# Mutations in an antibody Fv directed against TusB

The site addressed on TusB, a sulfurtransferase complex subunit from Oceanospirillaceae, posed a problem of mixed chemistry. Nonpolar side chains on a helix and at the C terminus lay among charged groups and backbone amides. A binder had to cover the former without leaving the latter deprived of both water and polar partners.

Target sequence: MSKTLHTLNTSPSDSSTLAQCLATLSDDDVLLLIEDGVYLTLPAHRDKLPDTVKLHALAVDLEARGIQETGKIIAITDPEFVNLTLSCDRVVSWF

Starting Fv: VH: QVQLVQSGAEVKKPGASVKVSCKAFGYTFTYYFIHWVRQAPGQGLEWVGWILPSYGITNYAQKFQGRVTMTRDTSISTAYMELSRLRSDDTAVYYCARLDLRRNGLDIWGQGTMVTVSS VL: DIQMTQSPSSVSASVGDRVTIACRASESIIRAFNWYQQRPGKAPQLLIYAINRLHSGVPSRFSGSGSGTDFTLTINSLQPEDFATYYCQQLNIRSSTFGGGTKLEIK

This is the structural model for those sequences.
Amino acid sequence: MSKTLHTLNTSPSDSSTLAQCLATLSDDDVLLLIEDGVYLTLPAHRDKLPDTVKLHALAVDLEARGIQETGKIIAITDPEFVNLTLSCDRVVSWF
Amino acid sequence: QVQLVQSGAEVKKPGASVKVSCKAFGYTFTYYFIHWVRQAPGQGLEWVGWILPSYGITNYAQKFQGRVTMTRDTSISTAYMELSRLRSDDTAVYYCARLDLRRNGLDIWGQGTMVTVSS
Amino acid sequence: DIQMTQSPSSVSASVGDRVTIACRASESIIRAFNWYQQRPGKAPQLLIYAINRLHSGVPSRFSGSGSGTDFTLTINSLQPEDFATYYCQQLNIRSSTFGGGTKLEIK
């Protein structure tokens, strides 16, 4: 089964890009929040993401923004980002 | 400064092999795929393949399967591409380029290595 | 493999003109679509990524658009330094394909 890594870097204020990304996700796909996309991990924005989506966030981007991850968010390192890419058939970047 | 620096021009005879090097500066070499792209004189860009330096895993364009080998030495942040059984139509500039996973684009390119295959 | 067809193969235009370059893919592409600029004697440089996002340092007179199989690069108010060859690219983990290139000549 084909597996896509989706990276999302848009802040929570860009709801249309998020909506397109979520509509494109398949069951086996991975969603990785990077850059300003990591603001979606904040409690104020958790309702924008379905509970069924396993969230990854790039650790360097969380740290740069002073965000402490909570609960259901998997913070990943740059080597882990590379590993996620390798485990997928393609990468789609959402800006 | 982030850059890729390639080895110098090569002149080879048909049937020989060539090994081009690509040394990375200013970034963590193992965090990025290295792509190889060639360009015959007056022609367009042709993708040869990629290597993931952290694991040495490679993926080659079908046209080059069996003739190309990509390797790396992570201790000196250097990727290599070796092309064997050279033909005159392998004459080209060979580029290495870094894949920026955040943008999904080849954002840093080496200066190119001219490989000339002639009798 | 995805085939990438660029048109025109060359175009000649004056400074200040608006130029549009087309690229057609043999299969639908969601967002993994880039444009590169190659000046004579130089390595290619990333110009646009993800269809329409300008790479760092690229002037705002460049823009990209498209979806599905049809994509365009537009240069508004053409400048002398825009003399170059432009390549579209589909990029995925399994493979990559470049278009044949469009040479832009400035009168």
């Amino acid at each position: 089964m084909s597996k896509t890594l989706h990276t999302l870097n848009t802040s929570p204020s860009d709801s249309s890009t998020l909506a397109q990304c979520l509509a494109t996700l398949s069951d086996d796909d991975v969603l990785l929040l990077i850059e300003d996309g990591v603001y979606l991990t904040l409690p104020a924005h958790r309702d924008k993401l379905p509970d069924t989506v396993k969230l990854h966030a790039l650790a360097v981007d969380l740290e740069a923004r002073g965000i402490q991850e909570t609960g259901k968010i998997i913070a990943i390192t740059d080597p882990e980002f590379v590993n996620l890419t390798l485990s997928c058939d393609r990468v789609v970047s959402w800006f | 400064q982030v850059q890729l620096v390639q080895s110098g021009a090569e002149v080879k005879k048909p049937g020989a092999s060539v090994k081009v090097s690509c040394k990375a500066f200013g970034y963590t070499f193992t965090y990025y795929f290295i792509h190889w792209v060639r360009q015959a004189p007056g022609q367009g860009l042709e993708w040869v393949g990629w290597i993931l330096p952290s694991y040495g895993i490679t993926n080659y364009a079908q046209k080059f399967q069996g003739r190309v080998t990509m390797t790396r030495d992570t201790s000196i942040s250097t990727a290599y591409m070796e092309l064997s059984r050279l033909r005159s139509d392998d004459t080209a500039v060979y580029y290495c380029a870094r894949l920026d996973l955040r943008r999904n684009g080849l954002d840093i390119w080496g200066q190119g290595t001219m490989v000339t295959v002639s009798s | 493999d995805i085939q990438m067809t660029q048109s025109p193969s060359s175009v000649s235009a004056s400074v200040g003109d608006r130029v549009t370059i087309a690229c057609r893919a043999s299969e639908s592409i969601i967002r993994a679509f880039n444009w590169y600029q190659q000046r004579p004697g130089k390595a290619p440089q990333l110009l646009i990524y993800a269809i329409n996002r300008l790479h760092s340092g690229v002037p705002s007179r460049f823009s990209g658009s498209g979806s599905g199989t049809d994509f365009t690069l537009t240069i508004n108010s053409l400048q002398p330094e825009d003399f170059a060859t432009y390549y579209c690219q589909q990029l995925n983990i399994r493979s990559s394909t470049f278009g044949g290139g469009t040479k832009l000549e400035i009168k």

Numbering is sequential along each chain and follows no antibody scheme. Fv residues are marked HC (heavy chain) or LC (light chain), and unmarked residues belong to TusB. All structures and effects were computed rather than measured, each effect by comparing predicted interfaces. Each mutant was made from, and compared with, the best design then available, called the parent.

In the starting model, HC loops covered the helix from Asp78 to Leu86, and two CDR-H3 arginines reached Glu35, Asp61 and Asp78. The LC lay along the C-terminal stretch from Asp89 to Phe95.

(1) Binding was examined with alanine in place of HC Leu52, and the prediction was a large gain over the starting design. The CDR-H2 leucine had rested against Val82 and Leu86, whereas alanine touched only Leu86. A lost contact does not itself explain a gain, but the smaller side chain may have let the surrounding loop fit the helix better. The mutation was retained.

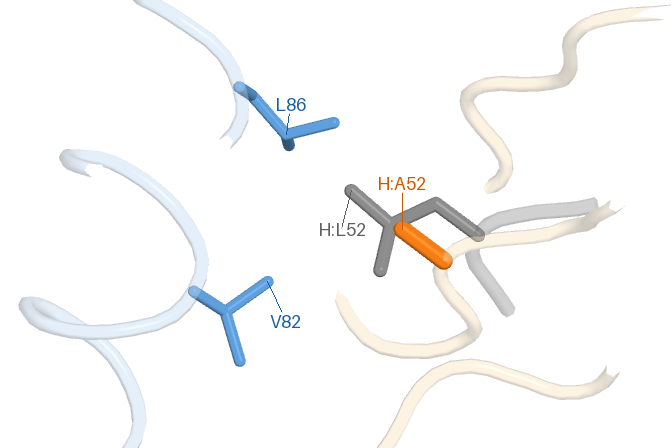
Alanine (orange) in place of HC Leu52 (gray), with target Val82 and Leu86 in blue. Throughout, dashed lines are the polar contacts of just the one model drawn; the discussion ignores those that don't recur across predictions.

(2) The mutant with glutamine in place of LC Arg53 and phenylalanine in place of LC Asn92 showed better predicted binding. In CDR-L2, glutamine stayed against Phe95 but lacked the arginine's hydrogen bond to its backbone. In CDR-L3, where asparagine had made no stable contact, phenylalanine lay against Arg90, whose long, flat-tipped side chain suits an aromatic partner. LC Glu27 also gained a salt bridge with Arg90, LC Ile93 a main-chain hydrogen bond with Asp89, and HC Asn104 a contact with Val91. Both mutations were carried forward, although this comparison could not separate their effects.

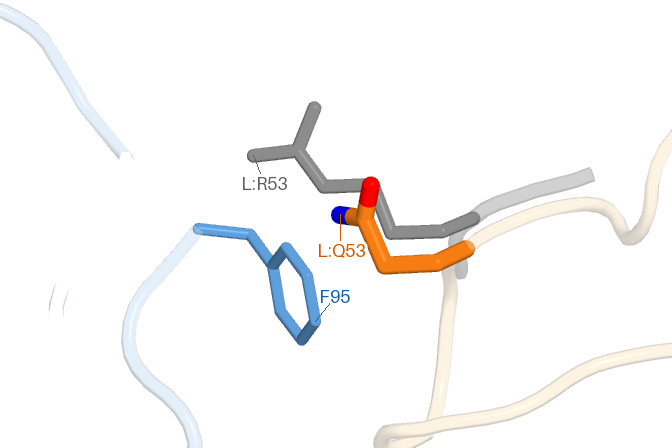
Glutamine in place of LC Arg53, beside target Phe95.

(3) With leucine in place of LC Phe92, the Fv was predicted to hold the target less firmly. Leucine scarcely reached Arg90. The LC Glu27 salt bridge disappeared, as did the LC Ile93 hydrogen bond and the LC Arg94 contact with Asp89. Hydrophobicity alone therefore seemed insufficient here, and the broad ring may have helped to seat CDR-L3. The parent was kept.

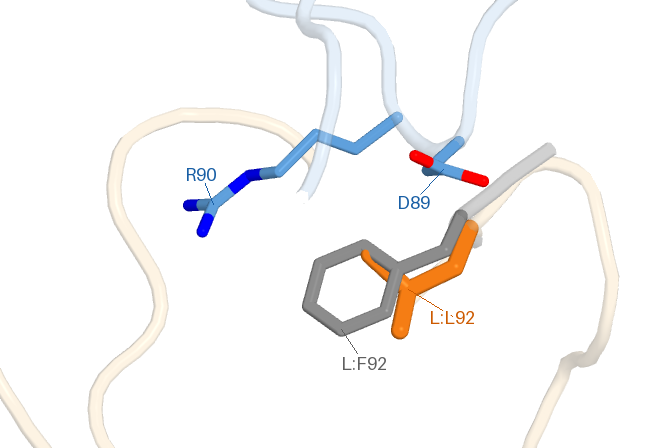
Leucine in place of LC Phe92, with target Asp89 and Arg90.

(4) Threonine in place of LC Ala32 was modeled, and it appeared to impair binding. Either residue at this CDR-L1 position only grazed Val91. However, LC Glu27 and LC Phe92 both lost Arg90, and LC Ile93 lost its hydrogen bond with Asp89. The larger, β-branched side chain may have displaced neighboring loop residues. The mutation was discarded.

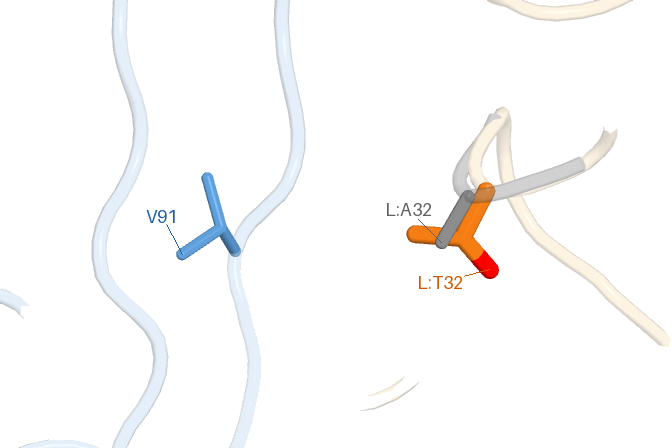
Threonine in place of LC Ala32, near target Val91.

(5) For tyrosine in place of HC Arg102, predicted binding deteriorated sharply relative to the parent. This CDR-H3 arginine had leaned on Ile34 and formed salt bridges with Glu35 and Asp61. The mutant could not be placed reliably on the target, so its contacts were uninterpretable. A neutral ring cannot offset two carboxylates, which was a plausible cause of the loss. Arginine was retained.

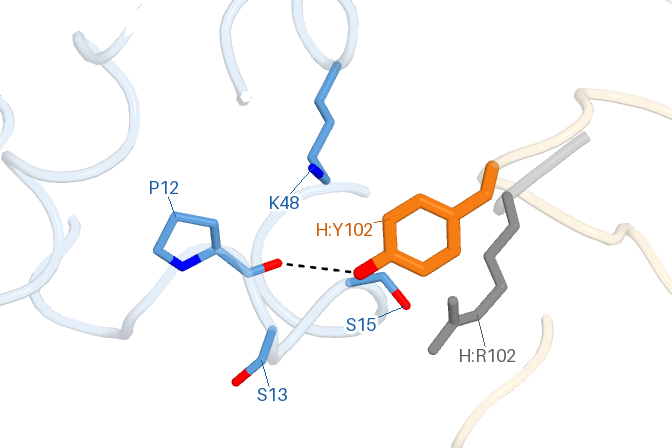
Tyrosine in place of HC Arg102, with the parent superimposed on the mutant pose and target Pro12, Ser13, Ser15 and Lys48 drawn.

(6) Arginine in place of LC Gln53 was examined together with leucine in place of LC Phe92, and the computed result was a loss of binding. Arginine contacted Phe95, as glutamine had, but leucine found no lasting partner. The LC Glu27 salt bridge and the LC Arg94 contact with Asp89 were again absent. Restoring the original arginine thus failed to make up for the missing ring, and neither mutation was kept.

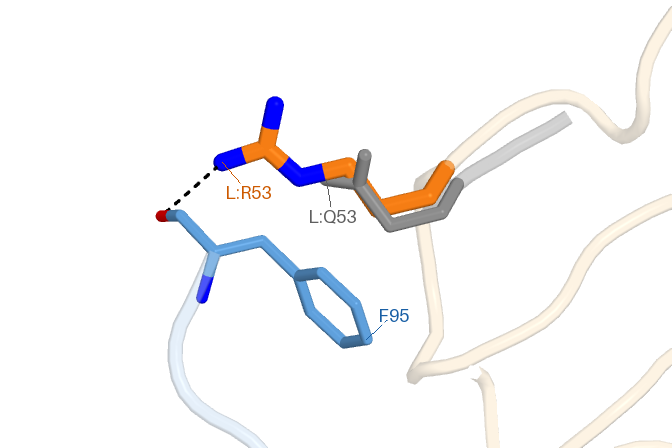
Arginine in place of LC Gln53, beside target Phe95.

(7) The mutant with proline in place of LC Arg94 showed poorer predicted binding. The CDR-L3 arginine had donated a hydrogen bond to the Leu86 backbone and lain against Asp89, which proline hardly touched. LC Ile93 lost its Cys88 contact and Asp89 hydrogen bond, and LC Glu27 lost its salt bridge. Proline has no hydrogen-bond donor and restricts the backbone, and either property could have been responsible. The parent stood.

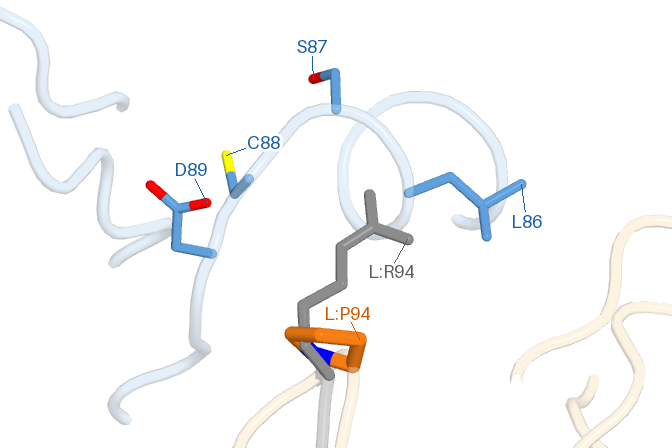
Proline in place of LC Arg94, with target Leu86 through Asp89.

(8) With serine in place of HC Tyr55, the modeled Fv held the target less firmly. The CDR-H2 tyrosine had covered Val82 and Asn83, while serine made only marginal contact with Leu86. LC Arg94 also parted from Asp89. Serine was perhaps too short to cover this part of the helix, and it was not adopted.

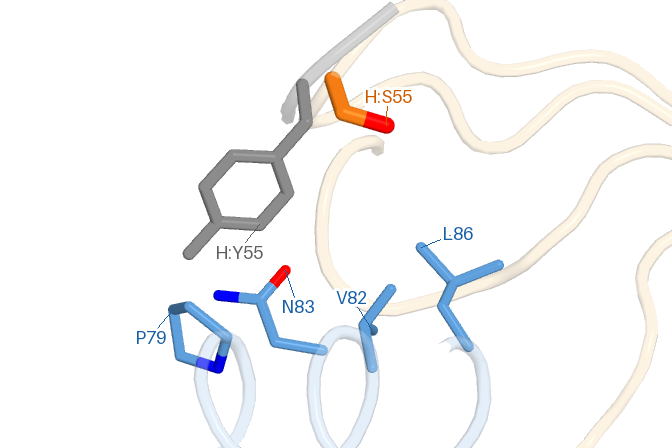
Serine in place of HC Tyr55, with target Pro79, Val82, Asn83 and Leu86.

(9) Arginine in place of LC Ile93 and lysine in place of LC Arg94 were modeled together, and they appeared to enhance binding. Isoleucine had contacted Thr85 and Cys88 through Val91, with a main-chain hydrogen bond to Asp89. The new arginine gave these up and sat near the like-charged Arg90. Lysine preserved its predecessor's interactions and added a hydrogen bond to the Cys88 backbone. Elsewhere, LC Ile30 gained Thr24 and Trp94 and LC Phe92 gained Val92, while HC Asn104 left Val91 and the LC Glu27 salt bridge broke. The added packing may have outweighed the losses and the repulsion, but neither mutation could be credited alone. This mutant became the parent.

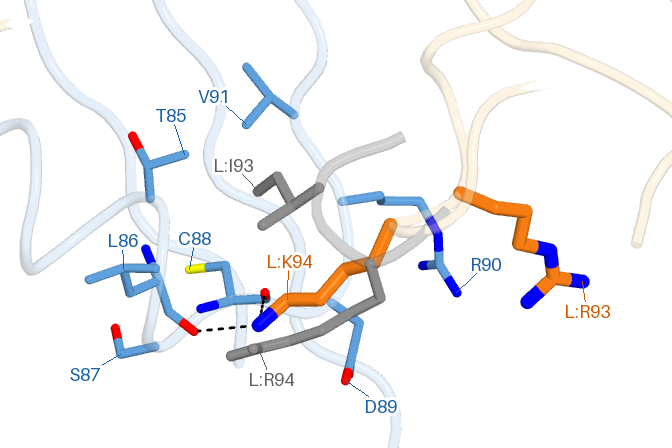
Arginine in place of LC Ile93 and lysine in place of LC Arg94, with target Thr85 through Val91.

(10) For leucine in place of HC Ile57 combined with tyrosine in place of HC Leu101, predicted binding deteriorated greatly. In the parent, the CDR-H2 isoleucine had touched Leu86, and the CDR-H3 leucine had nestled among Phe81, Val82 and Thr85. No trustworthy arrangement emerged for the mutant complex. Tyrosine may have fitted that largely nonpolar patch poorly, although the paired change left the cause unresolved. Both were discarded.

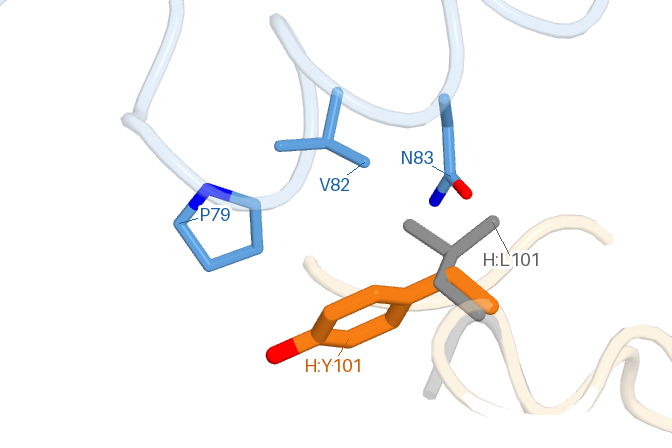
Tyrosine in place of HC Leu101, with the parent superimposed on the mutant pose and target Pro79, Val82 and Asn83 drawn.

(11) Binding was examined with isoleucine in place of HC Phe33, and the prediction was a loss relative to the parent. The CDR-H1 ring had spanned Val82, Thr85 and Leu86, whereas isoleucine reached only Val82. HC Tyr55 also lost Val82 and Leu86, suggesting that the ring both covered the helix and supported the adjacent loop. Phenylalanine was kept.

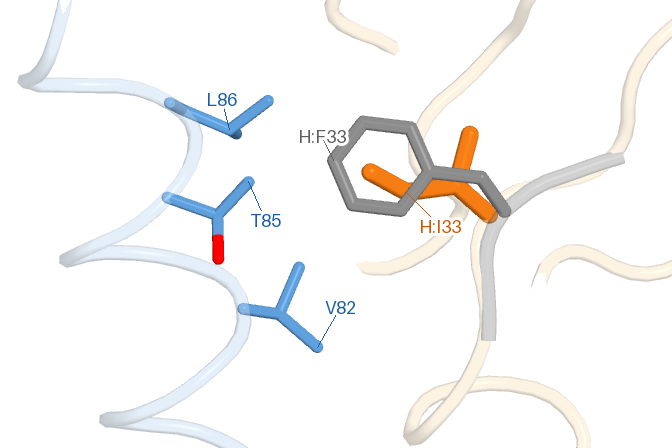
Isoleucine in place of HC Phe33, with target Val82, Thr85 and Leu86.

(12) The mutant with asparagine in place of LC Gln53 showed essentially unchanged predicted binding. The shorter amide still lay against Phe95, although LC Ile30 lost Trp94. Side-chain length seemed to matter little between these two similar residues, and the parent was retained.

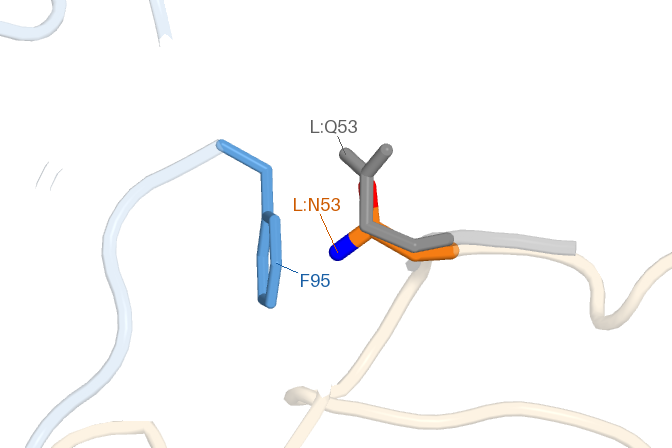
Asparagine in place of LC Gln53, beside target Phe95.

(13) With aspartate in place of HC Leu101, the Fv was predicted to hold the target far less firmly. Its position on TusB became uncertain, so no new contacts could be assigned. Placing a carboxylate where leucine had met Phe81, Val82 and Thr85 would probably strip it of water without supplying a countercharge. Leucine was kept.

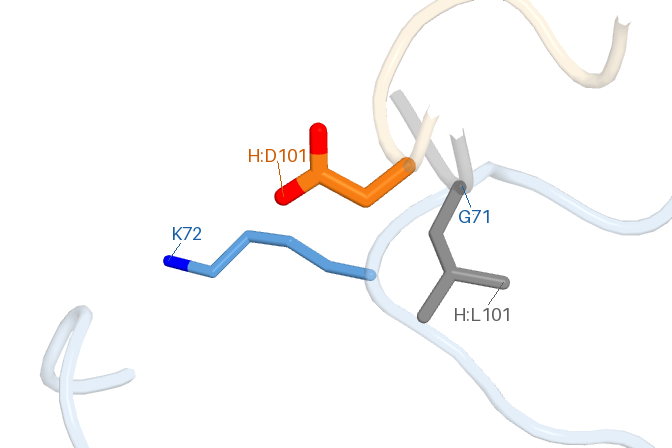
Aspartate in place of HC Leu101, with the parent superimposed on the mutant pose and target Gly71 and Lys72 drawn.

(14) Asparagine in place of HC Tyr55 was modeled with valine in place of LC Ile51, and the pair appeared to leave binding largely unaffected. Tyrosine had covered Val82, Asn83 and Leu86, while asparagine only brushed the latter two. Neither residue at the CDR-L2 position engaged the target consistently. The contacts did not explain the contrast with serine in mutant 8, which had a different parent and no accompanying mutation. Neither change was carried forward.

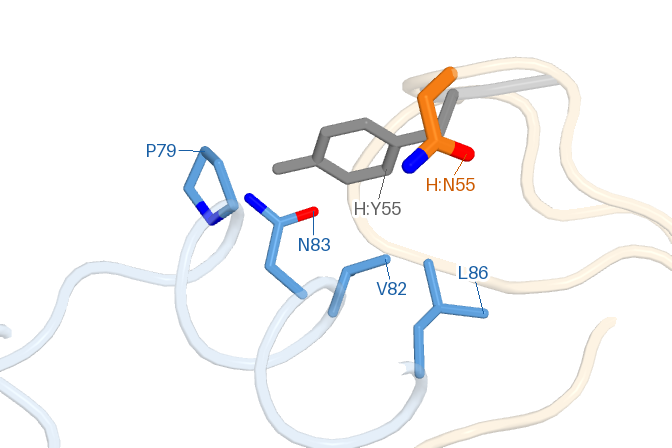
Asparagine in place of HC Tyr55, with target Pro79, Val82, Asn83 and Leu86.

(15) For tyrosine in place of HC Leu101 together with alanine in place of LC Lys94, computed binding deteriorated severely. The mutations removed both the leucine that met the helix and the lysine that bonded to the Leu86 and Cys88 backbone, and the resulting pose was unreliable. The resemblance to mutant 10 cast suspicion on tyrosine, though it was not tested alone. The parent stood.

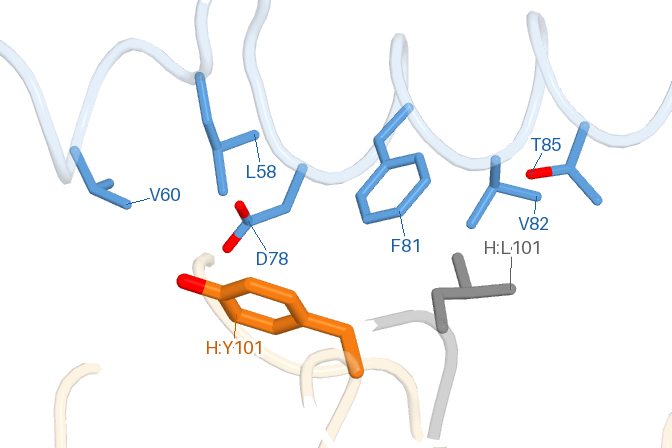
Tyrosine in place of HC Leu101, with target Leu58, Val60, Asp78, Phe81, Val82 and Thr85.

(16) Binding was examined with leucine in place of LC Phe33, and the prediction was a gain over the parent. Neither side chain at this CDR-L1 position made stable contact with TusB. Nevertheless, HC Asn104 regained Val91 and LC Phe92 formed a main-chain hydrogen bond with it, while LC Lys94 lost its Cys88 hydrogen bond and Asp89 contact. The effect was presumably indirect, with altered packing inside the LC shifting the loops along the target strand. The mutation was retained.

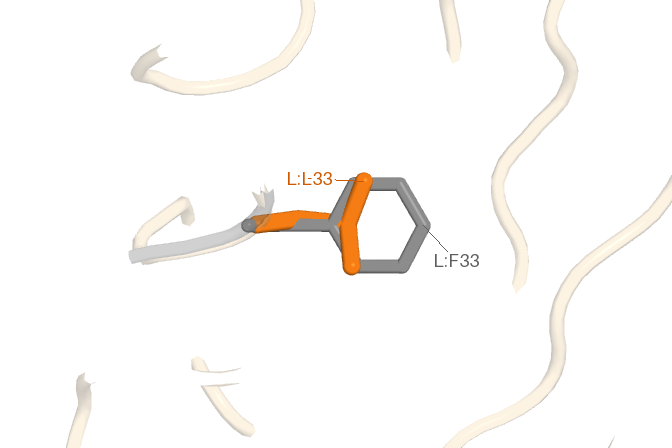
Leucine in place of LC Phe33, with no target residue near enough to be drawn.

(17) The mutant with lysine in place of HC Tyr31 showed about the same predicted binding as the parent. The CDR-H1 tyrosine had rested on Asp78 and Pro79. Lysine contacted only Asp78, forming a salt bridge, and HC Phe33 lost Val82. The new ion pair may have roughly balanced the lost packing. Tyrosine was kept.

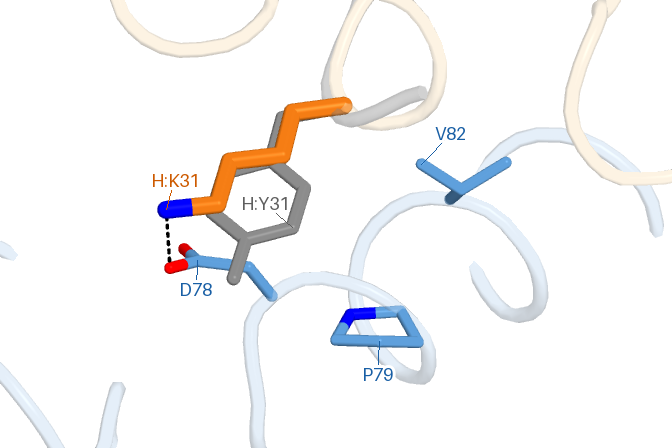
Lysine in place of HC Tyr31, with target Asp78, Pro79 and Val82.

Mutant 16 was the best design overall. It carried HC Ala52 with LC Leu33, LC Gln53, LC Phe92, LC Arg93 and LC Lys94. Its interface was modeled with confidence, and its predicted binding was far better than that of the starting Fv.

Final Fv: VH: QVQLVQSGAEVKKPGASVKVSCKAFGYTFTYYFIHWVRQAPGQGLEWVGWIAPSYGITNYAQKFQGRVTMTRDTSISTAYMELSRLRSDDTAVYYCARLDLRRNGLDIWGQGTMVTVSS VL: DIQMTQSPSSVSASVGDRVTIACRASESIIRALNWYQQRPGKAPQLLIYAINQLHSGVPSRFSGSGSGTDFTLTINSLQPEDFATYYCQQLFRKSSTFGGGTKLEIK

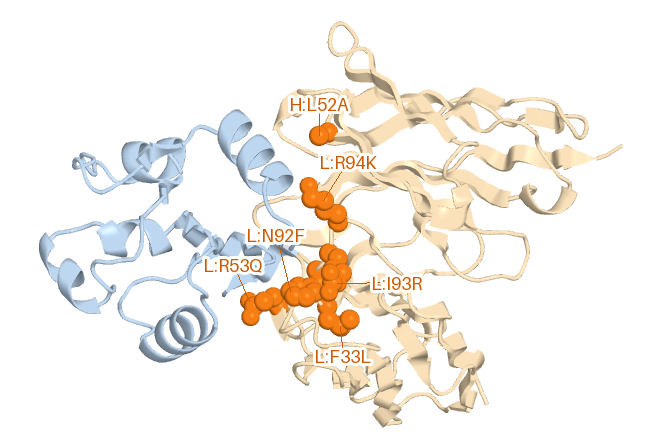
The final complex, with TusB in pale blue, the Fv in pale orange and side chains that differ from the start as orange spheres.

On the target helix, the predictions favored nonpolar side chains of suitable shape: leucine at HC 101 against Phe81, Val82 and Thr85, an aromatic ring at HC 33, and a small residue at HC 52 beside Leu86. At Glu35 and Asp61 they favored the positive charge of HC Arg102. Along the C-terminal strand they favored phenylalanine at LC 92 against Arg90 and Val92, supported indirectly by LC Ala32 and LC Leu33. A long hydrogen-bond donor suited LC 94, with lysine favored in combination with LC Arg93. There was more latitude at LC 53, which accepted either amide, and at HC 31, which accepted tyrosine or lysine.

The predictions argued most strongly against tyrosine at HC 102, aspartate at HC 101 and both pairings that put tyrosine at HC 101. They also disfavored aliphatic replacements for the rings at HC 33 and LC 92, threonine at LC 32, serine at HC 55 and proline at LC 94.